Client: The target is a galectin from Bacteroidia: MVLSFNQNFPEKIINGTKIHTIHQDTTGRWKAGMKIQFATGARTEAYNQFHEAECTGVQDIEIRYTDMRGAVEIYIDGKHLGTWHRFMPPRSVNVADVLRLAVNDGFEGVTEFLNWFQRDFKGKVIHWTDVRY

The starting binder is this nanobody, numbered sequentially: EVQLVESGGGLVQPGGSLRLSCTASGMDFRYDNMGWYRQAPGNQRELAATISGNGGTYYADSVKGRFTISRDKNTVYLQMNSLKPEDTAVYYCHLDDIGDDPYGEDYWGQGTQVTVSS

Predicted complex (target, then binder):
Amino acid sequence: MVLSFNQNFPEKIINGTKIHTIHQDTTGRWKAGMKIQFATGARTEAYNQFHEAECTGVQDIEIRYTDMRGAVEIYIDGKHLGTWHRFMPPRSVNVADVLRLAVNDGFEGVTEFLNWFQRDFKGKVIHWTDVRY
Amino acid sequence: EVQLVESGGGLVQPGGSLRLSCTASGMDFRYDNMGWYRQAPGNQRELAATISGNGGTYYADSVKGRFTISRDKNTVYLQMNSLKPEDTAVYYCHLDDIGDDPYGEDYWGQGTQVTVSS
Repeated sequence: MVLSFNQNFPEKIINGTKIHTIHQDTTGRWKAGMKIQFATGARTEAYNQFHEAECTGVQDIEIRYTDMRGAVEIYIDGKHLGTWHRFMPPRSVNVADVLRLAVNDGFEGVTEFLNWFQRDFKGKVIHWTDVRY
Repeated sequence: EVQLVESGGGLVQPGGSLRLSCTASGMDFRYDNMGWYRQAPGNQRELAATISGNGGTYYADSVKGRFTISRDKNTVYLQMNSLKPEDTAVYYCHLDDIGDDPYGEDYWGQGTQVTVSS
């Protein structure tokens, strides 16, 4: 299955810094054993497949923005991974686990990750390594 | 504007065959993932088959060996052989959101009815 990425991610995917991707999958089409075809420039004449891997598994992810104080809750497979407080960072819970998720998805940290996932989100963590949360 | 137009549904007896087709328009989708999902009354929409832009195919266990997915550029086909009453459903053409916008949405056809009845 083809996935198209921003130009920021190809190097990180190839060098093993980005080891999964977070994508909507409301139909549940991603499964272990599927080939992942990594591309840039989808739906353009600049289309380029730059890498290939096997999906090793998927995990459900939910990112939930609370109505107050910039708290963001993250759930993996229905289990609370952690809570990030954007305006009061010391109130954050399981910060190391949230940071690990963000860095493994190819971000510099939690702030950049949440600038990308800037509102409520449900989808899948699509894995091509043995790392799990 | 992206549009998906299905055709080829109908009424068929058990053991019969149908060929579905779906054409995506509005952009160049040669390398996009396309597929077929189905929904029987009272059930959730489920995967039947998908084909990647580079020709990789994936099937639900319930249709393996009976259904064959193929494509020609922006057109995807589903050859359905040895049809069973359990295959009765609305079949939806699907075009995957392969982009890196986390809030991007998939595209769906209007659906074509397949009815397998004696």

Consultant: All the structures and outcomes here are computed predictions, not measurements.

Client: The first mutant changes binder Tyr31 to Phe and Pro102 to His. Tyr31 rests on target Tyr47, and Pro102 on target Trp116, Phe117 and Phe121. What happens to affinity?

Consultant: Predicted affinity falls sharply. No reliable binding arrangement emerges, so the contacts cannot show which substitution is responsible.

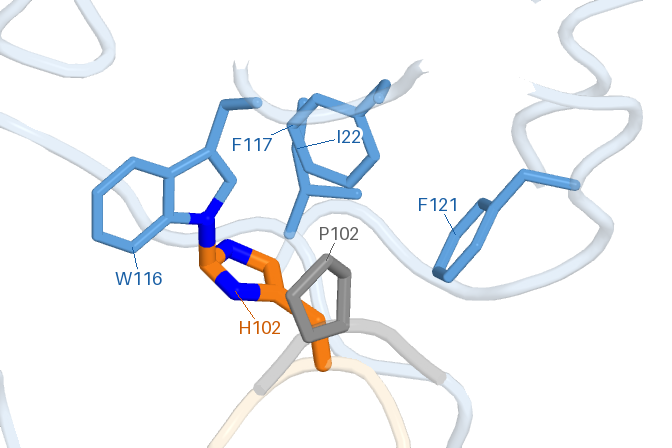
Binder Pro102 to His near target Trp116, Phe117 and Phe121, with the old side chain gray, the new one orange and target residues blue. In every panel, a dashed line is a polar contact in that particular model; some don't hold up in repeat predictions, and the text doesn't count them.

Client: Binder Arg30 forms a salt bridge with target Glu45, while binder Tyr103 lies against target Phe117, Arg119 and Phe121. Would Arg30 to His with Tyr103 to Ser make binding worse or better?

Consultant: Much worse, by prediction. His30 has no stable partner and Ser103 only grazes target Gln24. Either loss might matter, and this pair cannot separate them.

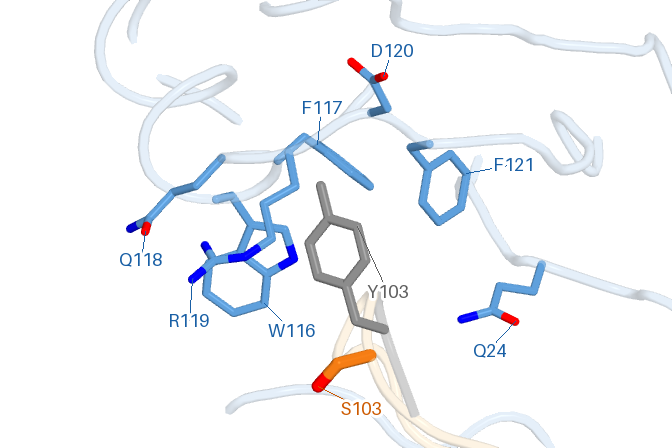
Binder Tyr103 to Ser, with target Gln24, Phe117, Arg119 and Phe121.

Client: Binder Asp32 salt-bridges target Arg43, and binder Gly99 brushes target Ser4 and His23. With Asp32 to Gly and Gly99 to Tyr, is binding up, down or flat?

Consultant: Predicted binding is far down. Tyr99 reaches target Arg43, but binder Gly32 and Phe29 make no packing contact with it. The new ring probably cannot make up for the lost charge pair.

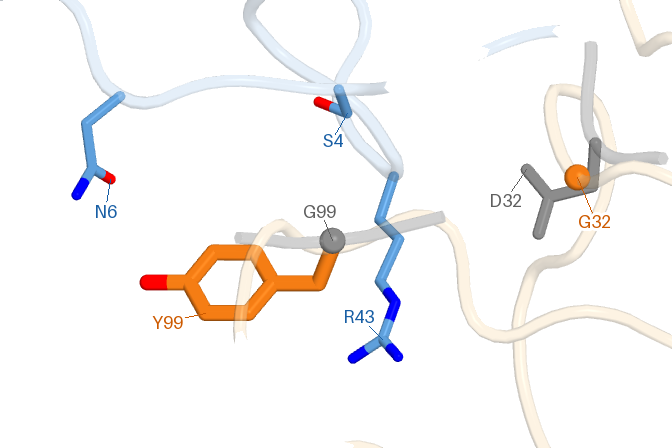
Binder Gly99 to Tyr and Asp32 to Gly, with target Ser4, Asn6 and Arg43.

Client: Binder Asp96 salt-bridges target Arg29, and its backbone hydrogen-bonds to target Arg43. Does Asp96 to Glu, with the lightly engaged Gly99 to Leu, give a better binder than the baseline?

Consultant: Yes, it is predicted to bind better. Glu96 keeps the salt bridge and Leu99 settles against target Arg43, plausibly covering the hydrocarbon part of that side chain. Binder Asp106 also gains a hydrogen bond to target Thr26. Neither substitution can take sole credit, and both enter the baseline.

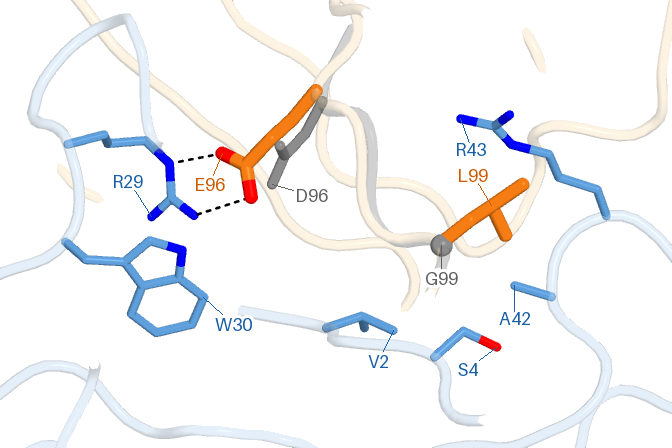
Binder Asp96 to Glu and Gly99 to Leu, with target Arg29 and Arg43.

Client: Binder Arg30 and Asp32 pair with target Glu45 and Arg43, respectively. Are Arg30 to Lys and Asp32 to Leu tolerated without loss of affinity?

Consultant: No, a large loss is predicted. Lys30 keeps the charge but finds no lasting contact, while Leu32 touches target Arg43 without balancing its charge. Losing the salt bridges is a likely cause.

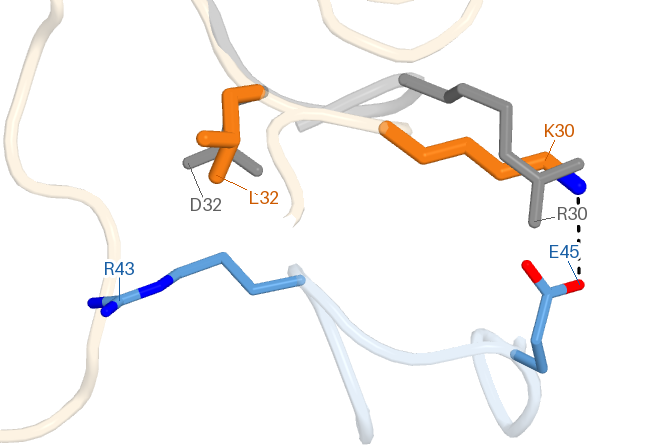
Binder Asp32 to Leu and Arg30 to Lys, with target Arg43 and Glu45.

Client: Binder Asn33 sits on target Met1 and Val2, hydrogen-bonding to the latter's backbone. Binder Ile98 touches target Val2 and Ala42 and shares a backbone hydrogen bond with target Ser4. What do Asn33 to Thr and Ile98 to Tyr do to affinity?

Consultant: Computed affinity drops steeply. Thr33 disengages and Tyr98 keeps only target Ala42. Together they seem to loosen the hold on the target's first strand.

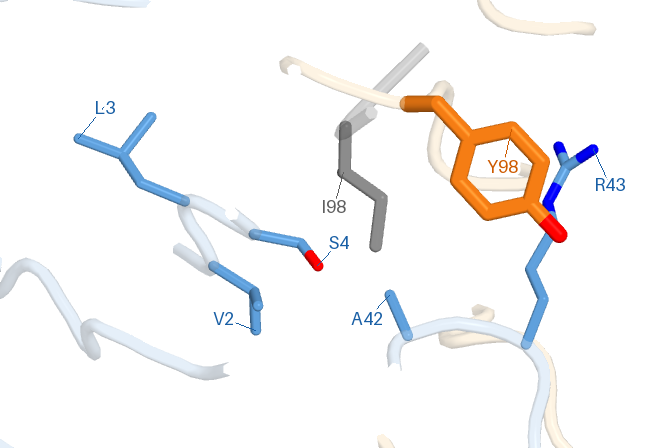
Binder Ile98 to Tyr, with target Val2, Ser4 and Ala42.

Client: Like Asn33, binder Tyr103 hydrogen-bonds to target backbone, in its case at Gln118 and Arg119. Would Asn33 to Tyr with Tyr103 to Trp bind worse or better?

Consultant: Far worse, as modelled. Both rings make contact, but Tyr33 bonds to target Met1 instead of Val2, and Trp103 lacks both hydrogen bonds. Binder Ser52 also leaves target Met1, suggesting that the added bulk disturbs the fit.

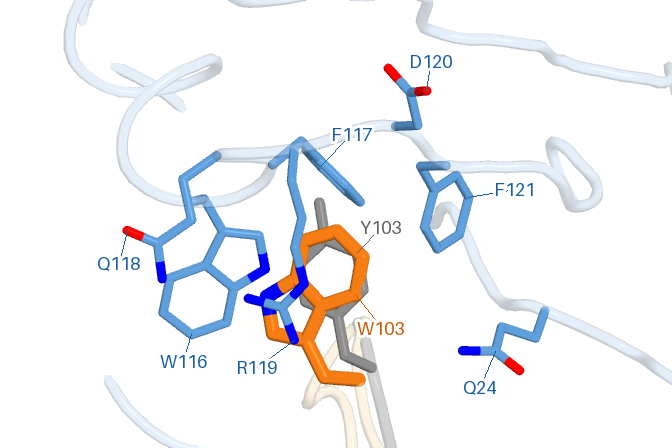
Binder Tyr103 to Trp, with target Phe117, Arg119, Asp120 and Phe121.

Client: Binder Asp28 touches target Arg43 but lies near the like-charged target Glu45. Up, down or flat for Asp28 to Ser?

Consultant: Down, in the prediction. Ser28 only skims target Arg43 and Thr44. Contact with the positive arginine may be worth more than relief from the repulsion.

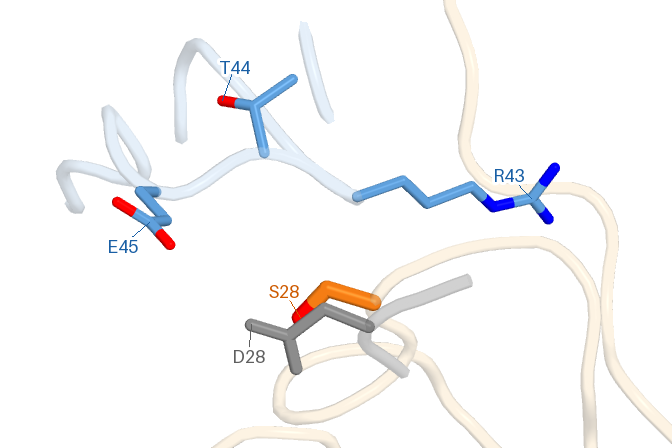
Binder Asp28 to Ser, with target Arg43, Thr44 and Glu45.

Client: Binder Phe29 and Asp32 both meet target Arg43. Does Phe29 to Tyr with Asp32 to Lys beat the baseline?

Consultant: No, it is expected to bind far more poorly. There is no dependable structure to read contacts from, though lysine would plausibly repel the arginine that aspartate attracts.

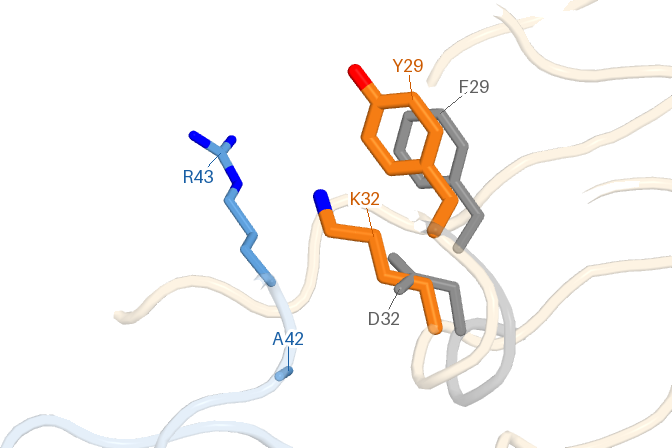
Binder Asp32 to Lys and Phe29 to Tyr, with target Ala42 and Arg43.

Client: Binder Asp100 hydrogen-bonds to the target backbone at Ser4 and Asn6 and nestles among target Phe5, Phe9 and Trp116. Binder Asp106 bonds to target Thr26. Are Asp100 to Ser and Asp106 to Lys tolerated?

Consultant: No, much of the predicted affinity is lost. Both new residues make only glancing contact, the binder shifts, and its Asp32 separates from target Arg43. One or both replaced aspartates probably help position the CDR3 loop.

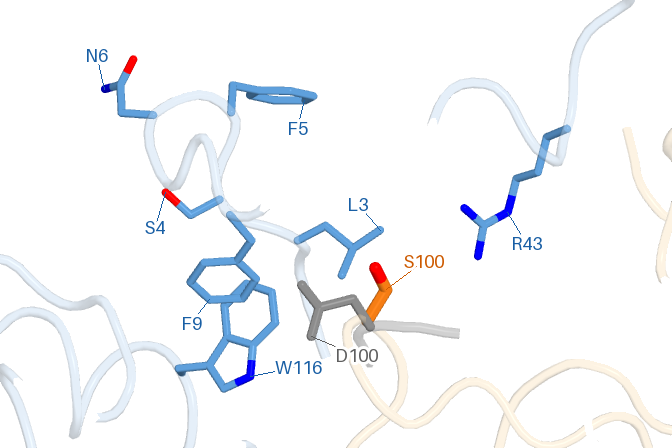
Binder Asp100 to Ser, with target Ser4, Phe5, Asn6, Phe9 and Trp116.

Client: Binder Glu105 has no consistent contact with the target. What happens to affinity with Glu105 to Lys?

Consultant: Predicted affinity rises, and Lys105 joins the baseline. It has no consistent partner either, so the contacts do not explain the gain.

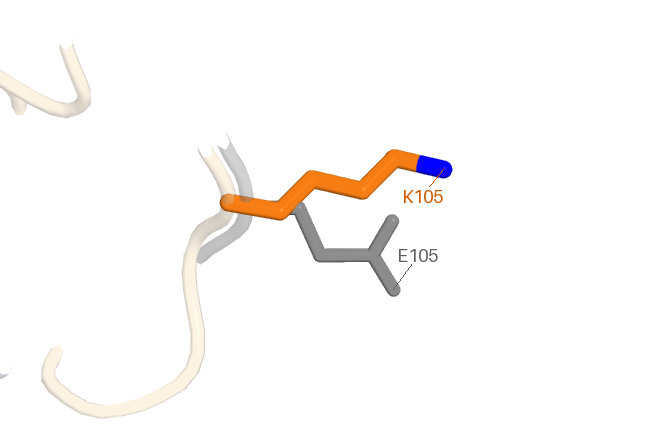
Binder Glu105 to Lys, with no target residue near enough to draw.

Client: Binder Gly56 has no regular partner, and binder Asp97 brushes target His23 and Gln24. Would Gly56 to Ile with Asp97 to Asn make binding worse or better?

Consultant: Better, by prediction, and both carry forward. Ile56 lies against target Lys35 and Gln37, binder Asn54 gains a hydrogen bond to that glutamine, and Asn97 stays marginal. The added CDR2 packing may help, although the two substitutions are not separated.

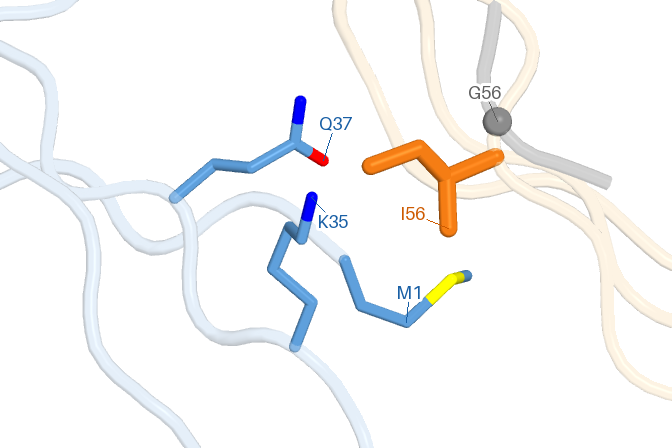
Binder Gly56 to Ile, with target Met1, Lys35 and Gln37.

Client: Binder Asn33 holds target Met1 and Val2, and binder Leu99 covers target Arg43. Is binding up, down or flat with Asn33 to Asp and Leu99 to Ala?

Consultant: Modelled binding is sharply down. Asp33 keeps those contacts and adds a salt bridge to target Arg29, while Ala99 falls short of target Arg43. Lost packing, or the cost of burying another charge, may outweigh the new bridge.

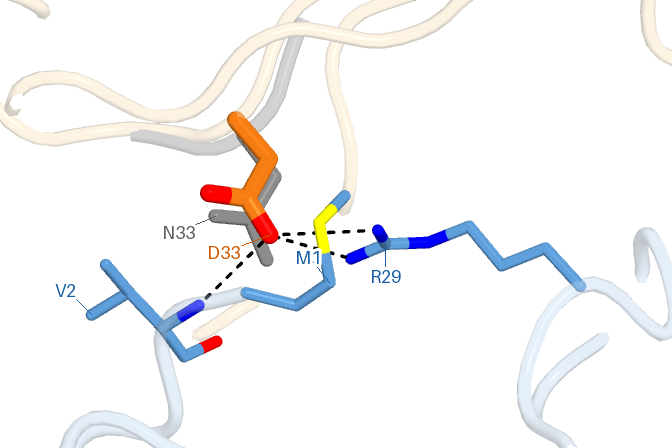
Binder Asn33 to Asp, with target Met1, Val2 and Arg29.

Client: Binder Phe29 leans on target Arg43, and binder Tyr103 on target Phe117, Arg119 and Phe121. Is the mutant with Phe29 to Val and Tyr103 to Ser a better binder?

Consultant: No, they are predicted to be on par, so the baseline stays. Val29 disengages and Ser103 scarcely reaches target Gln24. Other binder residues may compensate, as Met27 meets target Arg43 and Asn97 hydrogen-bonds to target His23 and Gln24. The earlier drop with Ser103 could therefore reflect Arg30 to His or the different baseline.

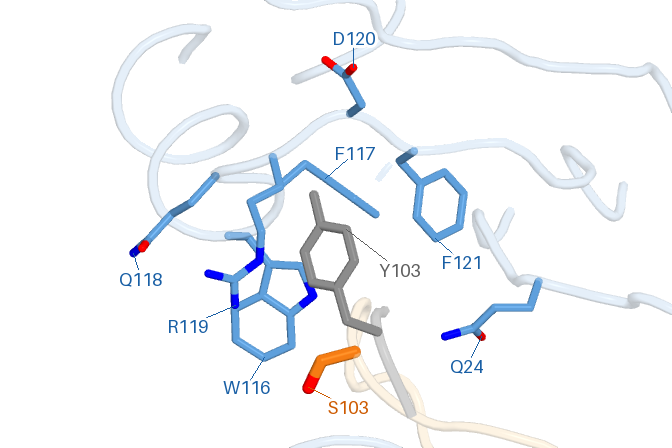
Binder Tyr103 to Ser, beside target Gln24, Phe117, Arg119 and Phe121.

Client: Binder Tyr31 rests on target Tyr47. Is Tyr31 to Leu tolerated?

Consultant: No, computed affinity falls heavily. Leu31 still touches target Tyr47, so contact alone seems insufficient. Tyrosine's flat ring or its hydroxyl may be what matters.

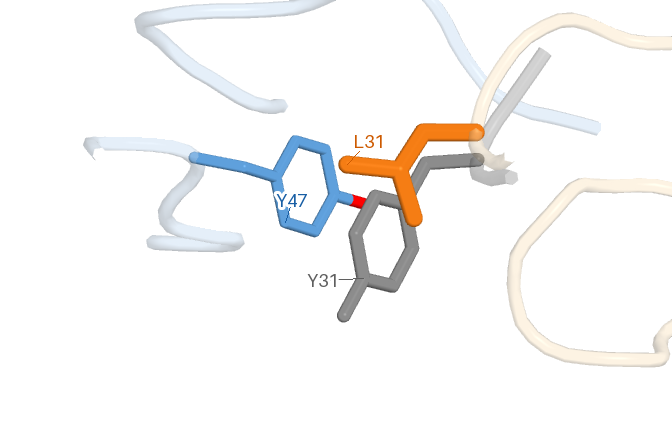
Binder Tyr31 to Leu, with target Tyr47.

Client: Binder Asn33 bonds to the backbone of target Val2, and binder Tyr103 to that of target Gln118 and Arg119. What happens with Asn33 to Phe and Tyr103 to Asp?

Consultant: Predicted affinity falls a long way. Phe33 retains only target Met1, which binder Thr50 and Ser52 no longer touch. Asp103 salt-bridges target Arg119, apparently too little to offset the lost packing and hydrogen bonds.

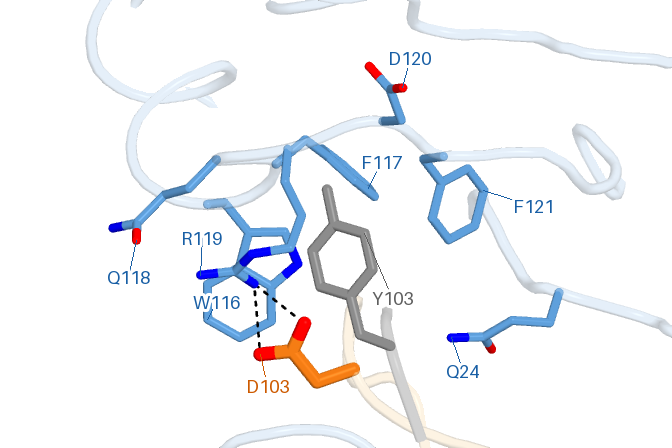
Binder Tyr103 to Asp, with target Phe117, Gln118, Arg119 and Phe121.

Client: Which design is best overall?

Consultant: The one carrying Gly56 to Ile, Asp96 to Glu, Asp97 to Asn, Gly99 to Leu and Glu105 to Lys, predicted to bind far better than the start: EVQLVESGGGLVQPGGSLRLSCTASGMDFRYDNMGWYRQAPGNQRELAATISGNGITYYADSVKGRFTISRDKNTVYLQMNSLKPEDTAVYYCHLENILDDPYGKDYWGQGTQVTVSS

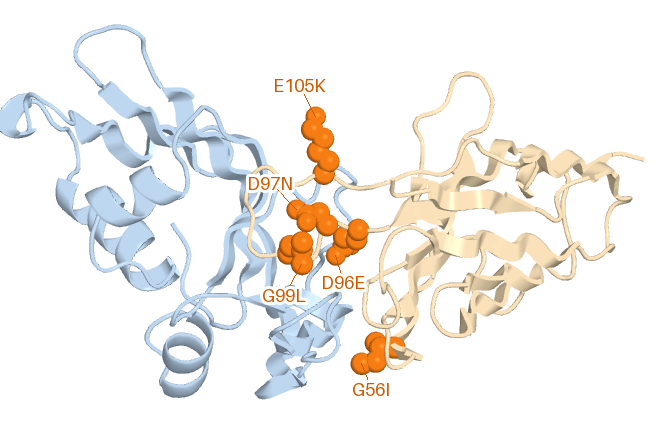
The final complex, with the target pale blue, the binder pale orange and the substituted side chains as orange spheres.

Client: What does this target want from a binder?

Consultant: The predictions favor acidic partners for its arginines: binder Asp32 for target Arg43, and binder Glu96 for target Arg29. They also favor hydrogen bonds to the backbone near the target's N-terminus from binder Asn33, Ile98 and Asp100, and binder Tyr31 against target Tyr47. Aliphatic side chains at binder positions 56 and 99 accompany gains, each alongside another substitution, while binder Lys105 helps on its own.

In the binder, they argue against removing the acid at 28 or 32, putting leucine at 31, or replacing Asn33, although the evidence at 32 and 33 comes entirely from paired substitutions. Binder Phe29 and Tyr103 appear replaceable together in the final design, and a new salt bridge at the expense of existing packing is not a trade the predictions favor.